# A minibinder against a Bacteroidota GNAT acetyltransferase

A phenylalanine near the target's N terminus sat in the middle of this site, offering both an aromatic ring and a stretch of strand backbone, with a helix bearing charged residues alongside. The target was a GNAT family acetyltransferase from Bacteroidota, and its partner an 88-residue minibinder. All structures and binding effects here were predicted by computation, not measured at the bench.

Target sequence: MENIHFKIAETAQDFEDGKKLFEEYAASLYFDLGFQGFKNELAAISLQYQPPEGALLICIYNKEAVGCAGIRKLSENTAELKRLYVKPAFRRLKIGKELLALAIDTAKKLHYQYIRLDTVPGQEKAQELYHHLGFYTIDAYRHNPIAGTIYMEKKLID

Starting binder: DEDRVTAYVRSDGIIIILVNLDGRDFEIRARRRDGKYRETRTVRVNNKTYTIRVDVDDEGYLRVLIWTARGIISMWLFRVDEDIPRRD

Initially, the binder's seventh strand paired with the target through backbone hydrogen bonds, from binder Met75 to target Phe6 and from binder Leu77 to target Ile4. Nearby, binder Glu59 and Arg63 formed salt bridges with target Lys94 and Glu98, respectively.

## Design 1: I73V and M75L

When I73V and M75L were introduced, predicted binding was greatly weakened. Binder Ile73 had rested against target Asp105, Thr106 and Lys109, and binder Met75 against target Phe6 and Glu98. The variant could not be placed reliably, and neither substitution could be blamed alone. The starting design stayed.

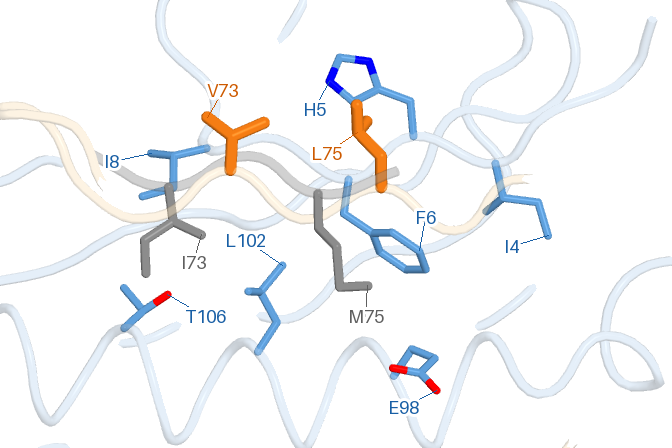
M75L and I73V laid onto the earlier pose near target Phe6, Glu98 and Thr106, with old side chains gray, new ones orange and target residues blue. Only one of the repeated predictions is pictured each time, with dashes for its possible hydrogen bonds; the text counts only contacts that most of the models share.

## Design 2: W76Q and L77K

The computed outcome of W76Q with L77K was a large loss. Binder Trp76 had covered target His5, and binder Leu77 target Ile4 and Phe6. No convincing complex remained, perhaps because polar replacements suited this largely nonpolar patch poorly.

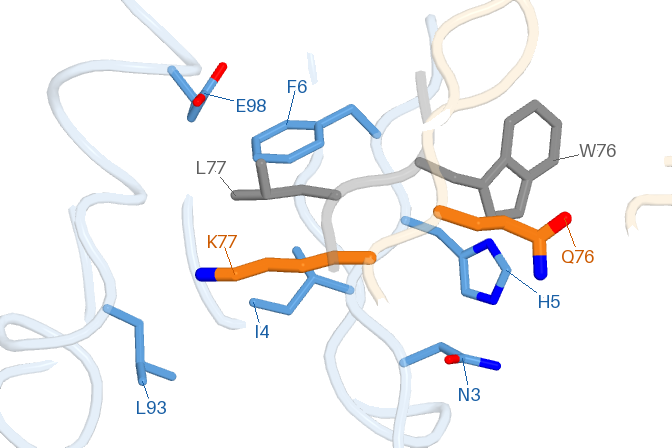
L77K and W76Q beside target Ile4, His5 and Phe6.

## Design 3: R38P, E59D, I72F and M75L

The mutant combining R38P, E59D, I72F and M75L looked like an improvement in the model. Binder Ile72 had only grazed target Ile8 and Glu10, whereas Phe72 nestled among target Phe6, Lys7, Ile8, Leu57 and Leu102, plausibly filling a mostly hydrophobic hollow.

Binder Leu75 kept the backbone bond and packing with target Phe6, trading Glu98 for Leu102. Binder Asp59 retained the bridge to target Lys94, binder position 38 stayed off the interface, and binder Trp67 lost target Lys109. Credit could not be divided from this comparison, and all four substitutions were carried forward.

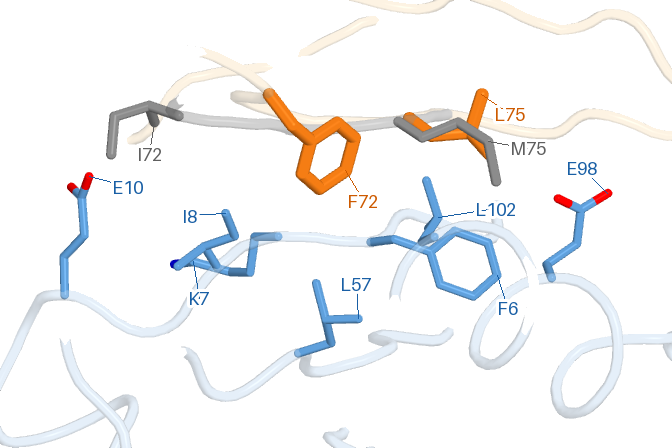
M75L and I72F with target Phe6, Ile8, Leu57 and Leu102.

## Design 4: R63N

With R63N, predicted affinity fell far below that of the best design so far. Binder Arg63 had formed a salt bridge with target Glu98, which a short, neutral asparagine cannot reproduce. That may be why the variant found no well-defined binding mode.

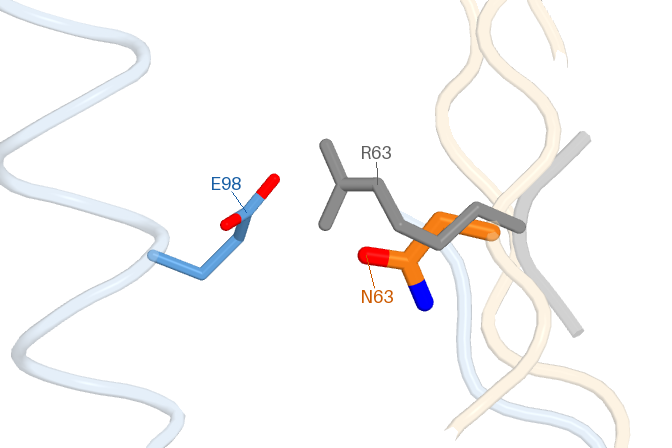
R63N and target Glu98.

## Design 5: R79Y

R79Y probably impaired binding, and severely so in the prediction. Binder Arg79 had paired with target Glu2, but tyrosine found no lasting partner and the binder shifted. Binder Leu65 and Trp67 now met target Leu102 and Asp105, and binder Trp76 gained a backbone bond to target Ile4. These gains apparently did not repay losing binder Arg63's bridge to target Glu98 and binder Leu75's backbone bond to target Phe6.

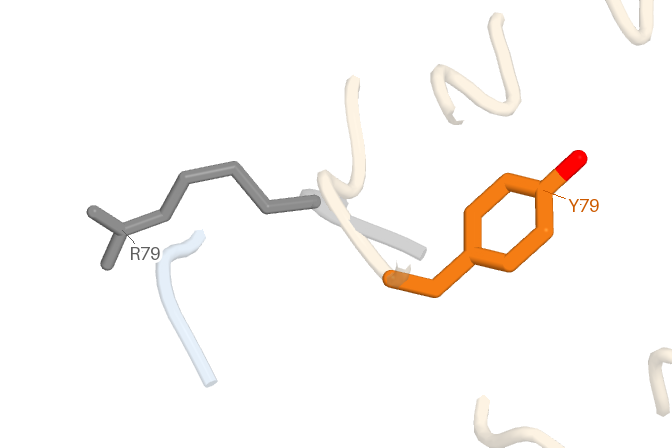
R79Y, with the old binder laid onto the new pose and no target residue close enough to draw.

## Design 6: D57I, F72M, L77I and F78H

Introducing D57I, F72M, L77I and F78H weakened modelled binding drastically. Binder Asp57 had bridged to target Lys94, though close to the like-charged Glu98. The binder's Phe72 had occupied the hollow, its Leu77 had paired with target Ile4, and its Phe78 had touched target Asn3. With no trustworthy complex to inspect, the damage could not be traced to one change.

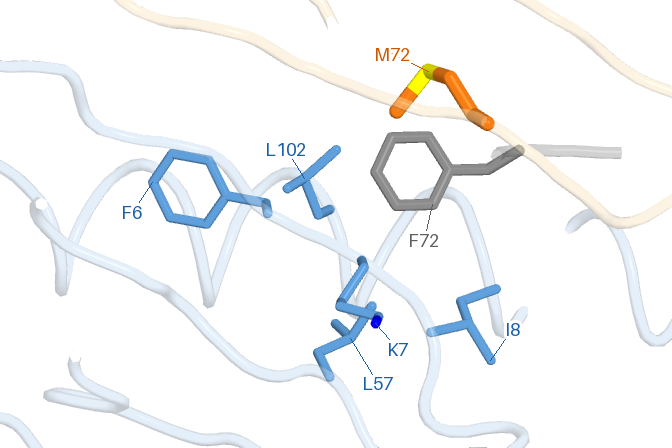
F72M laid onto the earlier pose among target Phe6, Lys7, Ile8, Leu57 and Leu102.

## Design 7: Y61F

The predicted result of Y61F for target engagement was a heavy loss. Binder Tyr61 had lain against target Lys94, and removing just its hydroxyl left the binder without a dependable placement. No hydrogen bond from that group to the target had been evident, so the contacts did not explain the effect.

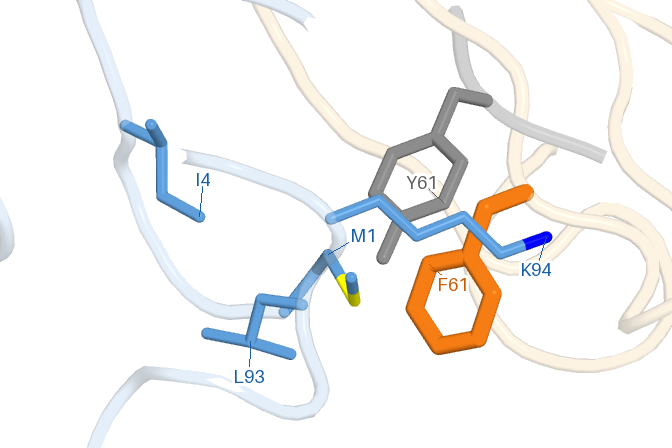
Y61F near target Ile4, Leu93 and Lys94.

## Design 8: T6W and I84G

Frankly, the T6W and I84G mutant looked like a long step backward in the calculation. Binder Thr6 had merely brushed target Met1, and binder Ile84 had no regular partner, yet the docking became uncertain. Added bulk or a looser loop might have been responsible, but the contacts did not say. Design 3 remained the best design so far.

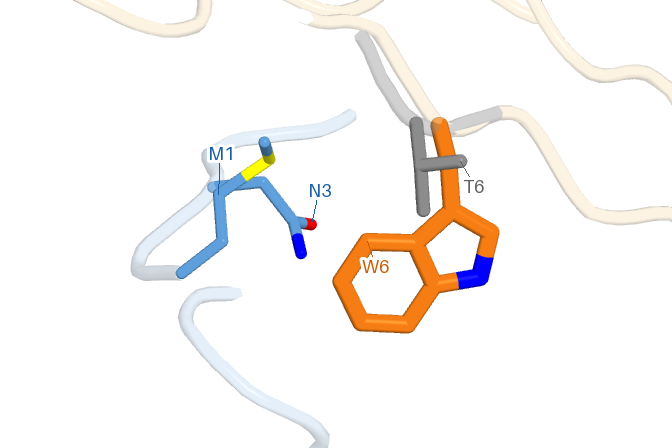
T6W laid onto the earlier pose beside target Met1 and Asn3.

## Design 9: R53E and S74G

With R53E and S74G, predicted affinity improved over the best design so far. Binder position 53 made no persistent target contact with either charge. Binder Ser74 had skimmed target Phe6, and Gly74 lightly touched both His5 and Phe6. Removing a side chain may have eased the fit between strands, but the contacts changed too little to credit either substitution. Both were kept.

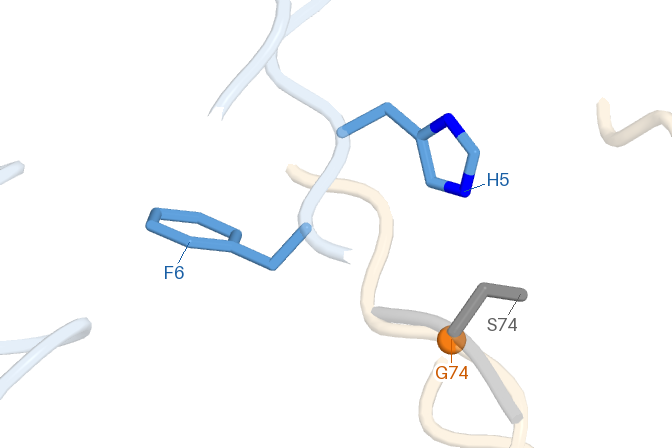
S74G next to target His5 and Phe6.

## Design 10: L77Y

L77Y probably impaired binding, judging by the model. Like the leucine, binder Tyr77 bonded to the backbone of target Ile4 and lay against Phe6 and Glu98. It even added a hydrogen bond to Glu98, while binder Asp57 no longer sat near that like charge. These seemingly helpful changes left the loss unexplained, and leucine stayed.

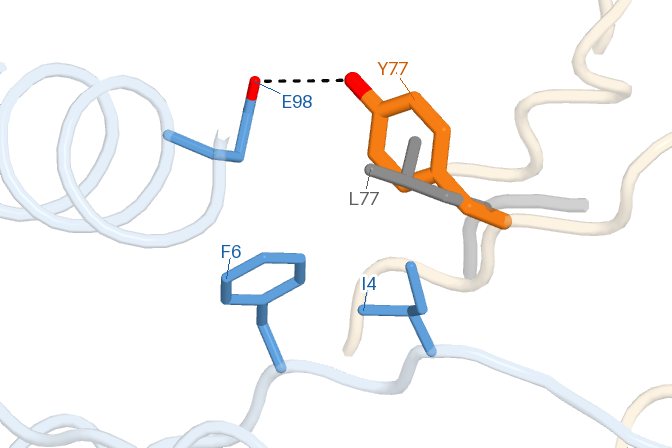
L77Y with target Ile4, Phe6 and Glu98.

## Design 11: T6V, Y61E, G74D and L75V

When T6V, Y61E, G74D and L75V went in together, computed binding weakened sharply. Binder Thr6 had contacted target Met1, the binder's Tyr61 and Gly74 had made glancing contacts, and its Leu75 had engaged target Phe6 and Leu102. No reliable arrangement survived. New carboxylates near nonpolar surface, or valine's shorter reach, could have contributed.

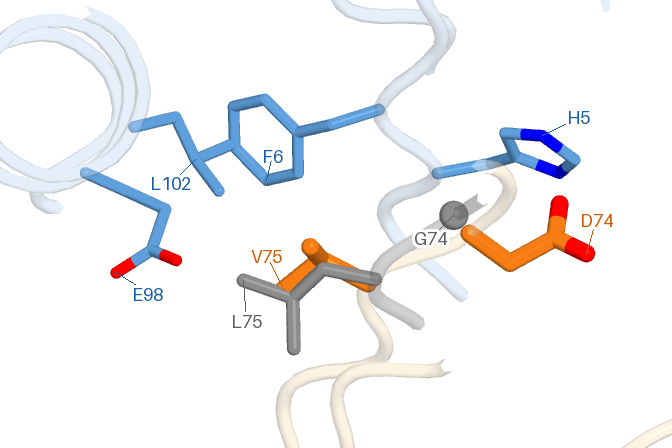
L75V and G74D near target His5, Phe6, Glu98 and Leu102.

## Design 12: R24E

The outcome of R24E for predicted binding was essentially no change. Neither arginine nor glutamate at this binder position engaged the target consistently, which presumably made the charge reversal harmless. It was not carried forward.

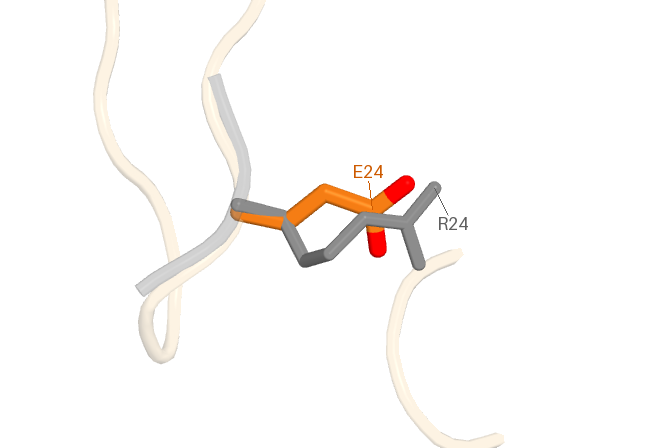
R24E, with no target residue close enough to draw.

## Design 13: F72I

The F72I mutant looked like a step backward in the prediction. Binder Ile72 kept target Leu102 but exchanged Phe6, Lys7, Ile8 and Leu57 for the helix residues Asp105 and Lys109, while binder Leu75 picked up target Glu98. This reversal isolated one substitution from design 3 and suggested that the ring's reach across the hollow mattered. Phenylalanine stayed.

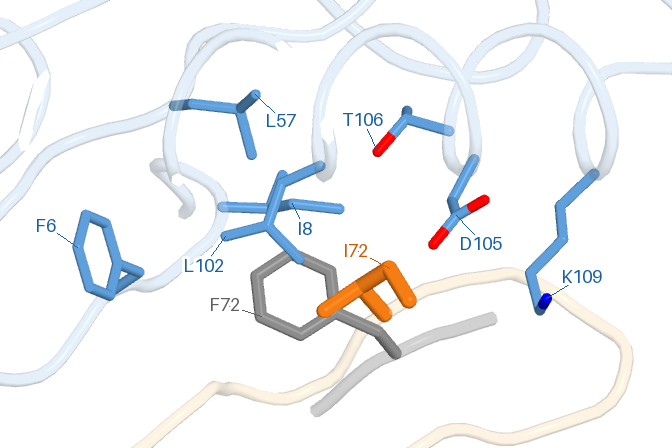
F72I among target Phe6, Ile8, Leu57, Leu102, Asp105 and Lys109.

## Design 14: Y61L

Y61L left expected affinity diminished relative to the best design so far. Binder Tyr61 had been in light contact with target Ile4 and Leu93, whereas leucine held no steady contact. Binder Thr6 also lost target Met1, although binder Asp57 no longer lay near target Glu98. Tyrosine seemed preferred, but why leucine cost less than phenylalanine had in the earlier background was unclear.

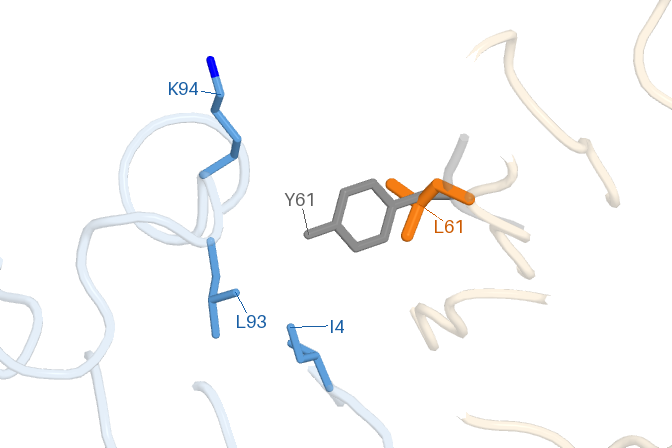
Y61L near target Ile4, Leu93 and Lys94.

## Design 15: N20H

N20H probably improved binding, according to the calculation. On the binder's second strand, neither asparagine nor histidine touched the target consistently, so the contacts offered no explanation. The substitution was carried forward.

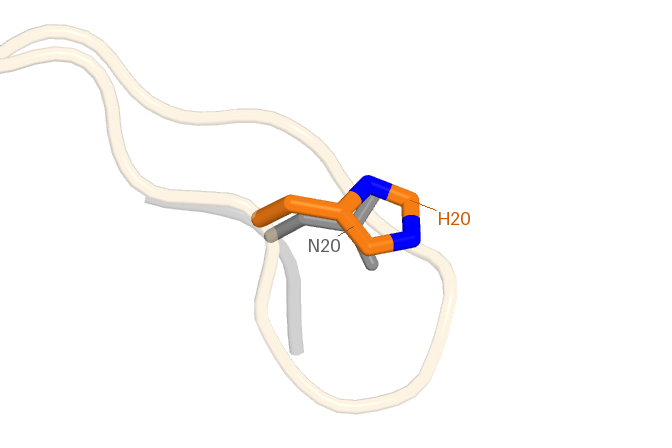
N20H, with no target residue near enough to show.

## Design 16: R4F

When R4F was introduced into the best design so far, predicted binding was essentially unchanged. This position on the binder's first strand lacked a stable target contact before and after, and arginine was retained.

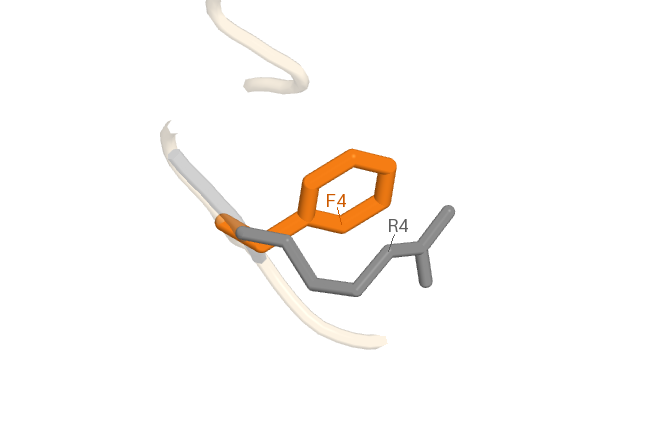
R4F, with no target residue within drawing range.

## The final design and what the predictions favored

The overall best was design 15, carrying N20H, R38P, R53E, E59D, I72F, S74G and M75L. It was predicted to bind far better than the start, with a confidently modelled interface.

Final binder: DEDRVTAYVRSDGIIIILVHLDGRDFEIRARRRDGKYPETRTVRVNNKTYTIEVDVDDDGYLRVLIWTARGFIGLWLFRVDEDIPRRD

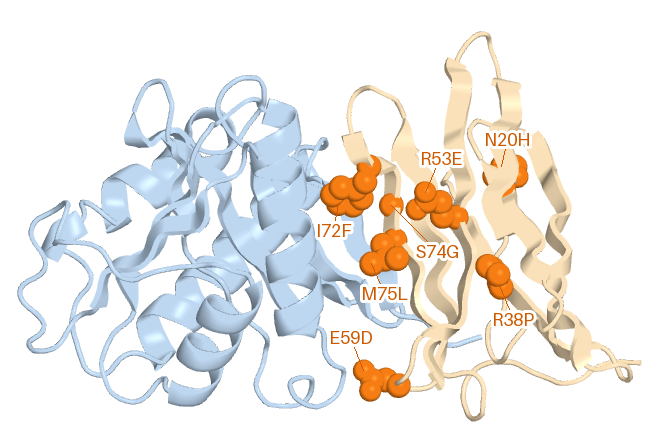
The whole final complex, with the target pale blue, the binder pale orange and side chains that differ from the start as orange spheres.

The predictions favored a binder strand paired with target Ile4 and Phe6, with leucines at binder positions 75 and 77 covering the Phe6 ring. The best-supported packing choice was phenylalanine at binder position 72, reaching target Phe6, Ile8, Leu57 and Leu102. Binder Trp76 and Phe78 added aromatic contacts and Gly74 was accommodated, though none was tested alone.

Around that core, the models favored complementary charges: binder Asp57 and Asp59 facing target Lys94, and binder Arg63 facing target Glu98. They also preferred keeping binder Tyr61, against target Lys94, and binder Arg79, although its bridge to target Glu2 was not evident in the final complex. Binder His20 helped for no visible reason.

The predictions disfavored removing the ring at binder position 72, neutralizing position 63, putting tyrosine at 77, and combinations that brought charges onto the pairing strand. An extra hydrogen bond was no guarantee of better predicted binding.